Our target is A-type ATP synthase subunit F from Candidatus Bathyarchaeota: MGKIAIIAEEDLAGFFRVAGLRNAYGVKNAKEAEELLWKLIDRADISVIAITEGLAKDMMDAVREASQRLTPTVITIPGREGPLPEMAAPIMELVKRTVGMEIKL

We start from this antibody Fv, its heavy (HC) and light (LC) chains each numbered sequentially: VH: EVQLVQSGAEVKKPGSSVKVSCKASGGTFSDRVISWVRQAPGQGLEWMGGIDPSDGTTNYAQKFQGRVTITADESTSTAYMELSSLRSEDTAVYYCARGRSSFFSSGFDSWGQGTLVTVSS VL: NFMLTQPHSVSESPGKTVTISCTRSSGDIGIFLVYWYQQRPGSAPTTVIYRDNKRHSGVPDRFSGSIDSSSNSASLTISGLKTEDEADYYCQSSDSEWDVGVFGGGTKLTVL

Predicted starting complex, target first:
């Protein structure tokens, strides 16, 4: 039984939390995202770390290194591409489908 | 393991410039940032600036903005730091250090041996 | 925009344990990574701890790093102290807004 952690731009993270993804972390840039990734990677209660594409593109070496671990599973998810309300449900379903895990609300 | 070897000690007059080199070996040069850190006699470590060799992006500490120029030559795996308008307070050991990622804040996994620059009349 | 404060010096006897503190003046230290460097007299710095508590390759397991969010500080702990541990130690952490690493003022460890 593990939680999903989402690393996203600040306003997008707020939106994910309202949409029921309570473990969403807002960051200002990829530098903060990389630091947060390394803070989260050792937490035993986290099974999936999802990072928005806009952040991940500027930290691919860290994503690659973190992905060498058996756990947690590190994935990239779509970022801000359209109106925020339209993004939440598709992203939530993509995460569930990609990792095959129940999202812990 | 990446090793960093720096150019030798220099004695300079006030108002002149110095250019210190830092040659990397034993790994990939362009996948990590290179920073320059100085240490005045009896003092602590002071970050001056750095470069991402993959795209030439530089970042300079405000204190050195306008006086420091950092460059990299991928073909020789060498970074350079040039400090202009030297003053006596620029007397220090200058270190290059290799970052752990493409961010200058990522900490360092390798250090050069240091280059003493003495500025005196 | 922040400072890292270290004691100027600490001393302890061989075989004992010493802890060197690194206190952050603003911002929660728990959200930033901390690094520790050792500089023996006349030598370049070397990395001993990265990402808060990971030992750099070749660093003995008697060196450990920790974070205390309640005091907004990081600590380097050296157990089984040896005379070869006599050095200056620097912590480093980052700013939320600028991609730079800020050094603490350094701590001289004397092993008596």
């Amino acid at each position: 039984m593990g939680k999903i952690a989402i690393i996203a731009e600040e306003d997008l993270a707020g939106f994910f939390r309202v949409a029921g993804l309570r473990n969403a972390y807002g960051v200002k840039n990829a530098k903060e995202a990389e630091e947060l990734l390394w803070k989260l990677i050792d937490r035993a209660d986290i099974s999936v770390i999802a990072i928005t594409e806009g952040l991940a593109k500027d930290m691919m070496d860290a994503v690659r290194e973190a992905s060498q671990r058996l756990t947690p599973t590190v994935i990239t998810i779509p970022g801000r591409e359209g109106p925020l309300p339209e993004m939440a449900a598709p992203i939530m379903e993509l995460v569930k489908r990609t990792v095959g895990m129940e999202i812990k609300l | 393991e990446v090793q960093l070897v720096q150019s030798g000690a220099e004695v300079k007059k006030p108002g002149s410039s110095v250019k210190v080199s830092c040659k990397a070996s034993g790994g990939t040069f362009s996948d990590r940032v290179i920073s320059w850190v100085r240490q005045a006699p009896g003092q602590g470590l002071e970050w001056m600036g750095g470069i991402d060799p993959s795209d030439g992006t530089t970042n300079y500490a405000q204190k050195f903005q306008g006086r420091v120029t950092i460059t990299a030559d991928e073909s020789t795996s060498t970074a350079y730091m040039e400090l202009s308008s030297l003053r006596s307070e620029d007397t220090a050991v200058y270190y290059c250090a290799r970052g752990r990622s493409s961010f200058f804040s990522s900490g360092f996994d390798s250090w050069g041996q240091g280059t003493l620059v003495t500025v005196s009349s | 925009n922040f400072m890292l404060t270290q004691p100027h010096s600490v001393s302890e006897s061989p075989g004992k344990t010493v802890t060197i503190s690194c206190t952050r003046s603003s911002g929660d230290i728990g959200i930033f990574l901390v690094y520790w460097y050792q500089q023996r007299p006349g030598s370049a710095p070397t990395t001993v701890i990265y990402r808060d508590n990971k030992r750099h390759s070749g660093v003995p397991d008697r060196f450990s790093g920790s974070i205390d969010s309640s005091s907004n500080s990081a600590s380097l702990t050296i157990s089984g102290l040896k005379t070869e541990d006599e050095a200056d130690y620097y912590c480093q952490s980052s700013d939320s807004e600028w991609d730079v690493g800020v050094f603490g003022g350094g701590t001289k460890l004397t092993v008596l």

Every structure and every verdict on binding here comes from computation, not experiment.

The first mutant is HC S105D, in CDR-H3, where the serine only grazes the target's Lys31 and Glu35. Honestly, the prediction looks like a step backward. The mutant has no reliable pose to inspect, but a carboxylate so near Glu35 may be repelled. The starting antibody remains our working design.

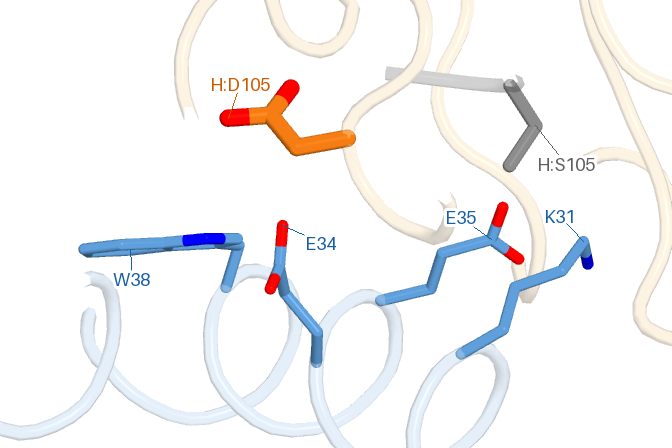
HC S105D is laid onto the earlier pose, with the old side chain gray, the new one orange, and target Lys31, Glu34, Glu35 and Trp38 blue. Throughout, dashed lines are the polar contacts of just the one model drawn; the description keeps to bonds found in a majority of the models.

Next is LC S94N, in CDR-L3, where the serine hydrogen bonds to the target's Glu35. The computed interface is far worse than the working design's, so the serine stays. No convincing complex emerges. Asparagine can donate hydrogen bonds too, but it may be too long for this spot.

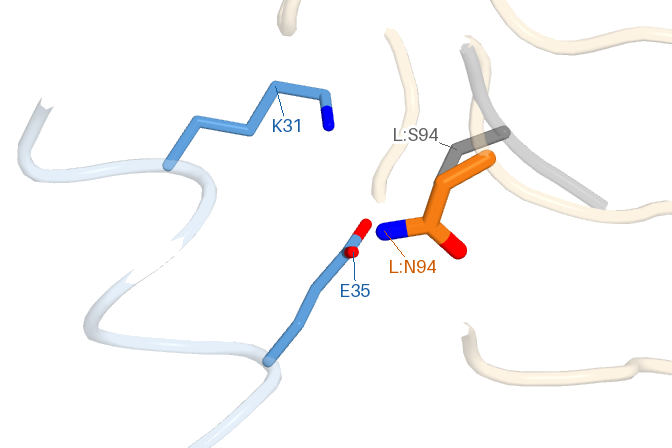
LC S94N is overlaid on the earlier pose beside target Lys31 and Glu35.

Here we examine LC D52F, which replaces a CDR-L2 aspartate that forms a salt bridge with the target's Lys39. Predicted binding is greatly diminished, and we keep the aspartate. The mutant's placement is uncertain, but a phenyl ring cannot balance the lysine's charge, which probably explains the loss.

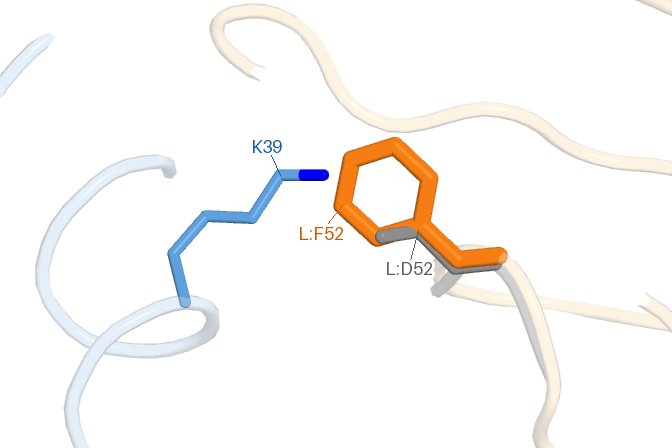
LC D52F is set onto the earlier pose next to target Lys39.

Now take LC L33F+D99L. In CDR-L1, Leu33 rests against the target's Glu35, Trp38 and Lys39, while Asp99 in CDR-L3 lies against the target's Lys31. This mutant is predicted to be a much weaker binder than the working design, and neither edit is kept. Without a trustworthy pose, we can only suggest that the ring crowds the target helix, or that Lys31 misses its acidic neighbor.

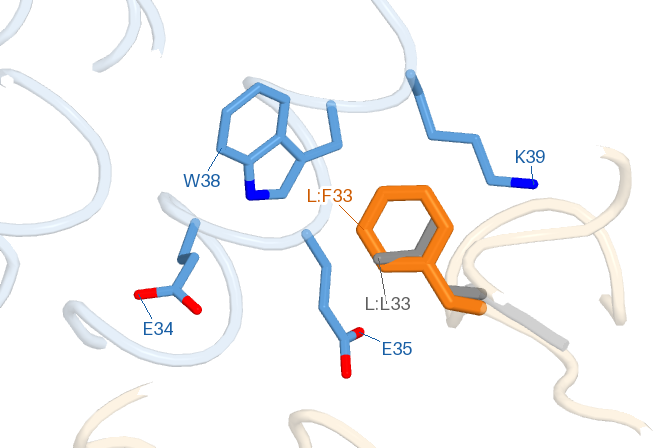
LC L33F is placed on the earlier pose among target Glu34, Glu35, Trp38 and Lys39.

HC F103Y adds a hydroxyl to the CDR-H3 ring that sits against the target's Ala30, Lys31 and Glu34. Honestly, this looks like a big step backward in the prediction, so phenylalanine stays. The new contacts cannot be assigned. Perhaps the fit is too close to accept an extra polar group.

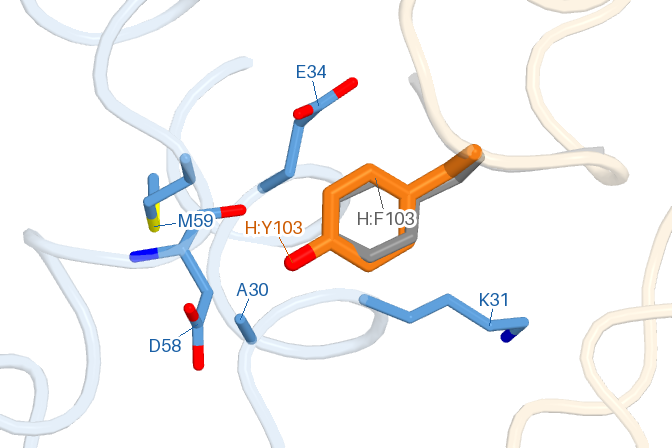
HC F103Y is superimposed on the earlier pose near target Ala30, Lys31 and Glu34.

HC S101R + LC R51L edits both chains. HC Ser101 hydrogen bonds to the target's Glu34, and LC Arg51, in CDR-L2, leans on the target's Trp38 while forming a salt bridge with its Glu65. The modelled interface falls far below the working design's, and both edits are dropped. There is no dependable pose. Leucine cannot make the salt bridge, and arginine may be too bulky in the serine's place, but we cannot separate the two effects.

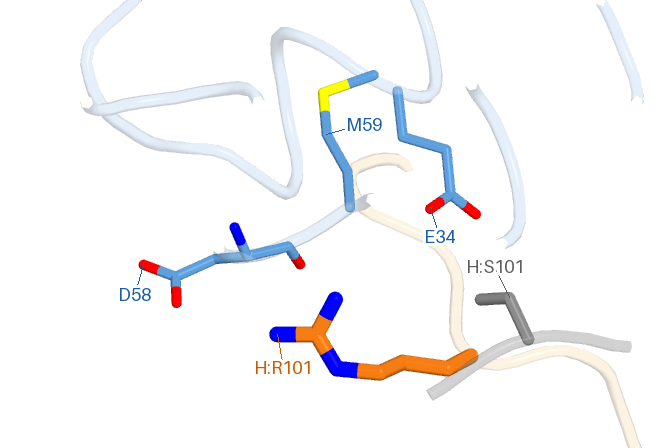
HC S101R is laid onto the earlier pose near target Glu34, Asp58 and Met59.

Consider LC R51E, a charge reversal of that same arginine beside target Trp38 and Glu65. Binding is expected to fall sharply, so we retain the arginine. Although the bound arrangement is unresolved, repulsion from Glu65 is a plausible cause. Like leucine, glutamate also gives up the positive group that made the salt bridge.

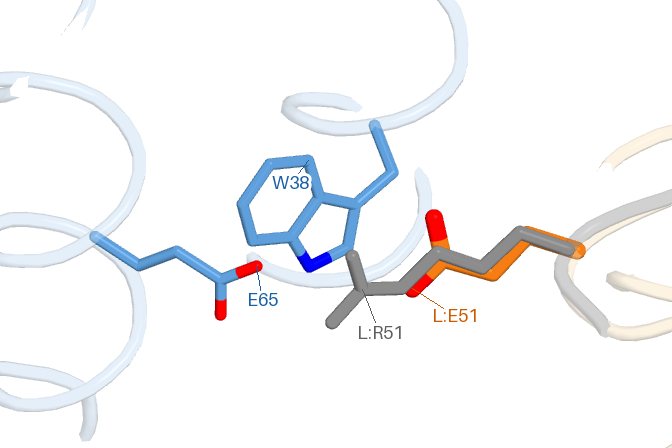
LC R51E is overlaid on the earlier pose with target Trp38 and Glu65.

In HC S102E + LC I29G, both original residues make only glancing contact, HC Ser102 with the target's Asp58 and LC Ile29 with its Lys39. The mutant is predicted to bind far more weakly than the working design and is set aside. It cannot be placed with confidence. Glutamate might repel Asp58, glycine might loosen CDR-L1, or both might contribute.

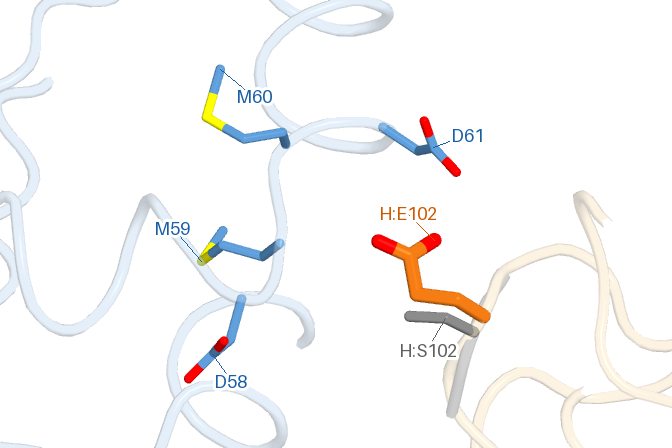
HC S102E is set onto the earlier pose beside target Asp58, Met59, Met60 and Asp61.

HC S102K puts lysine in place of that serine at the edge of the target's Asp58. Honestly, the prediction looks like an improvement, and this becomes the working design. Yet HC Lys102 makes no consistent contact with the target, so contacts don't explain the gain. Longer-range attraction to the acidic patch around Asp58 is possible, and would also fit the glutamate result.

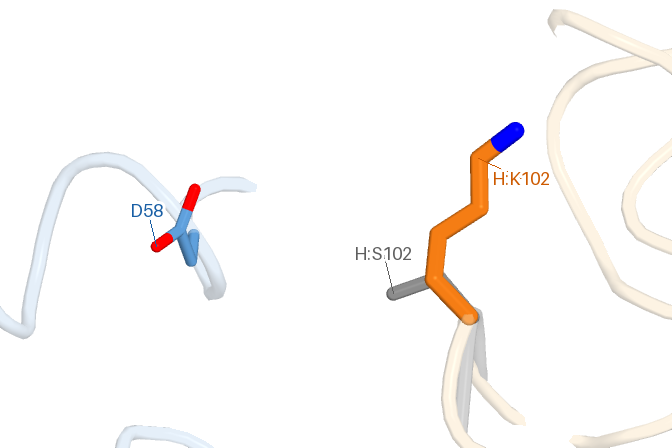
HC S102K is shown with target Asp58.

On that background comes LC L33Q+D52Y, changing the leucine that lies across target Glu35, Trp38 and Lys39 and the aspartate that pairs with Lys39. The computed interface is much poorer than the working design's, so neither edit survives. No clear binding mode appears. Losing either hydrophobic packing or the salt bridge could be responsible, and the latter would echo LC D52F.

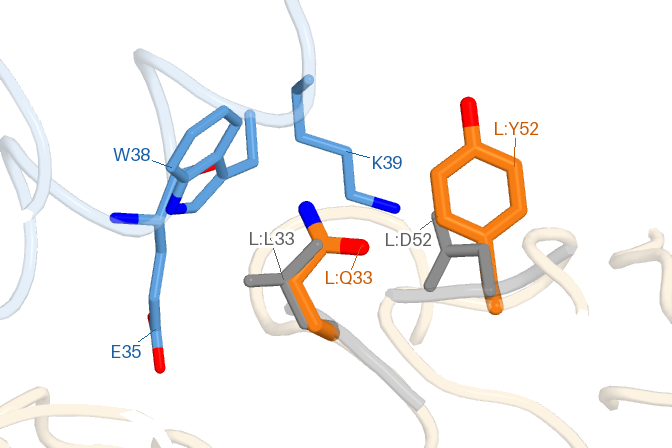
LC L33Q+D52Y is placed on the earlier pose against target Glu35, Trp38 and Lys39.

Now we examine LC I29T+F32K, both in CDR-L1. Ile29 just brushes the target's Lys39, and Phe32 makes a backbone hydrogen bond to it. Predicted binding is enhanced, and both edits join the working design.

LC Lys32 keeps the backbone bond and adds a salt bridge to the target's Glu35, though it also approaches the target's positively charged Lys31. LC Thr29 gains a backbone hydrogen bond to Lys39, while LC Gly30 loses its own. The salt bridge is an appealing explanation, but neither edit is tested alone, so the credit belongs to the pair.

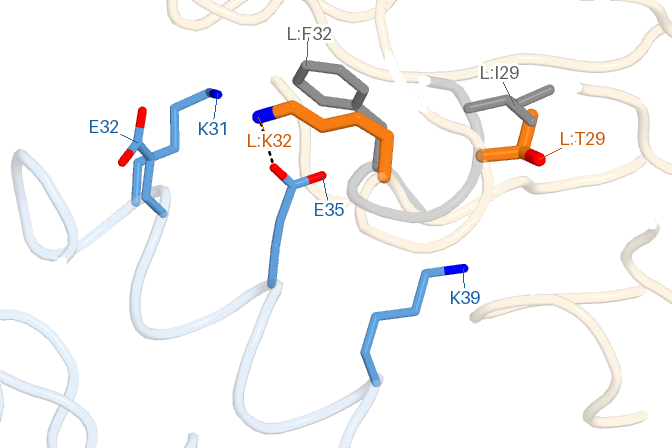
LC I29T+F32K is shown with target Lys31, Glu32, Glu35 and Lys39.

HC F103H + LC T29S alters the ring that meets target Ala30, Lys31 and Glu34, along with the threonine that has a backbone bond to target Lys39. This mutant is modelled as a far weaker binder than the working design, and we leave it behind. The antibody sits differently, with HC His103 against the target's Lys39 and LC Ser29 against its Ala44. That suggests the original fit is disrupted, though this pair alone cannot tell us by which edit.

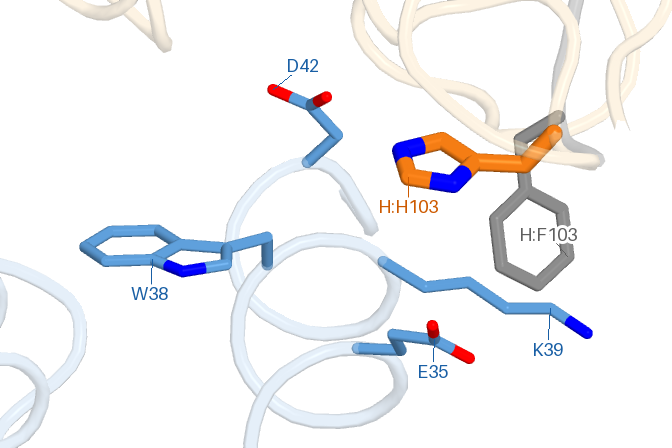
HC F103H is shown with the old binder laid onto the new pose, near target Glu35, Trp38, Lys39 and Asp42.

What about HC F103H alone, at that same contact with target Ala30, Lys31 and Glu34? Honestly, the computed result looks like a long step backward, and phenylalanine stays. Histidine touches the same residues and even adds a hydrogen bond to Glu34. Elsewhere, LC Asp95 loses its backbone hydrogen bond to the target's Lys31, and LC Lys32 is no longer close to that lysine. These shifts hardly explain so large a drop. The smaller, more polar ring may simply cover this surface less well.

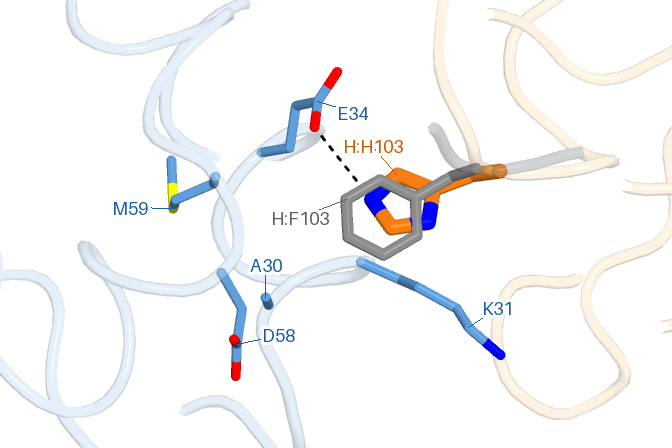
HC F103H is shown among target Ala30, Lys31, Glu34, Asp58 and Met59.

LC G30S adds a side chain to a CDR-L1 glycine that now only skims the target's Lys39. The predicted interface is far worse than the working design's, so we keep glycine. The antibody adopts another pose, in which LC Ser30 has no lasting target contact. Perhaps the loop needs a backbone shape that comes easily only to glycine.

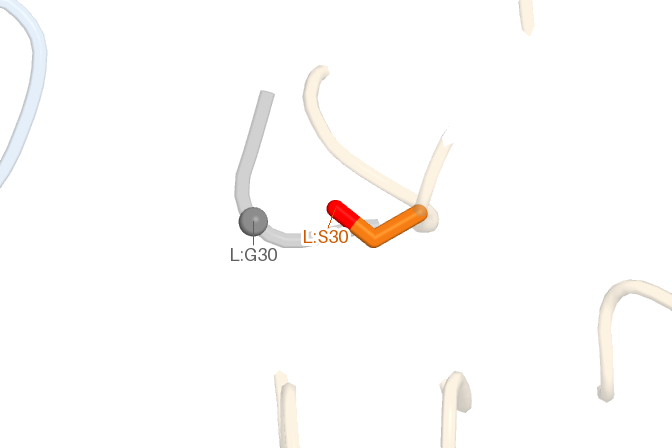
LC G30S is shown with the old binder laid onto the new pose and no target residue near enough to draw.

Here we look at HC F103I, which swaps the ring against target Ala30, Lys31 and Glu34 for a branched aliphatic side chain. Modelled binding is severely diminished, and the edit is discarded. No credible pose is found. Taken with tyrosine and histidine, this suggests that the site wants phenylalanine's combination of size, flatness and nonpolar character.

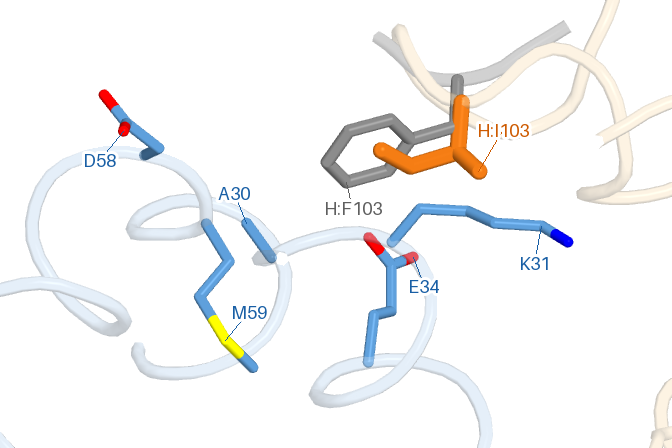
HC F103I is shown with target Ala30, Lys31, Glu34, Asp58 and Met59.

The best design overall carries HC S102K + LC I29T+F32K: VH: EVQLVQSGAEVKKPGSSVKVSCKASGGTFSDRVISWVRQAPGQGLEWMGGIDPSDGTTNYAQKFQGRVTITADESTSTAYMELSSLRSEDTAVYYCARGRSKFFSSGFDSWGQGTLVTVSS VL: NFMLTQPHSVSESPGKTVTISCTRSSGDTGIKLVYWYQQRPGSAPTTVIYRDNKRHSGVPDRFSGSIDSSSNSASLTISGLKTEDEADYYCQSSDSEWDVGVFGGGTKLTVL

It is predicted to bind far better than the starting antibody, with moderate confidence in the modelled interface.

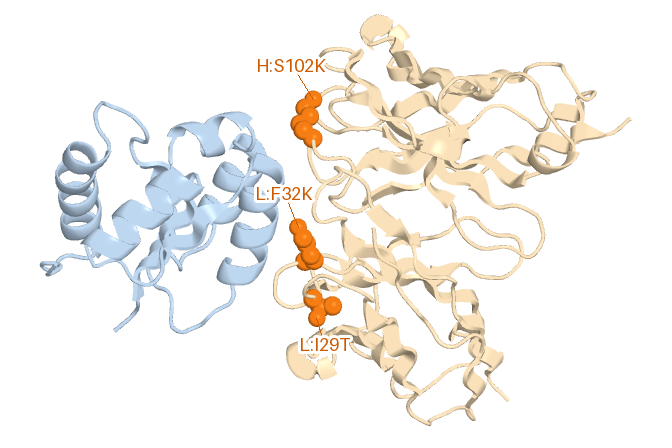
The whole final complex has the target in pale blue, the binder in pale orange, and HC Lys102, LC Thr29 and LC Lys32 as orange spheres.

So what does this target want? The predictions favor matched charges around close nonpolar packing on its mostly helical site. That means phenylalanine at HC 103 against target Ala30, Lys31 and Glu34, and probably leucine at LC 33 by target Trp38, although that leucine is only ever edited alongside another residue. It means positive side chains at LC 32, 51 and 54 for the target's Glu35, Glu65 and Asp42, respectively, and an acid at LC 52 for its Lys39. Lysine is also favored at HC 102, despite having no fixed partner.

Small hydroxyl side chains at HC 101 and LC 94 supply hydrogen bonds to target Glu34 and Glu35. LC Thr29 makes a backbone bond to target Lys39, while LC Asp95 and Asp99 meet target Lys31. The predictions argue against breaking the salt bridges at LC 51 and 52, adding acid to CDR-H3 near the target's own acids, enlarging LC Gly30 or Ser94, and trading HC Phe103 for even a close relative.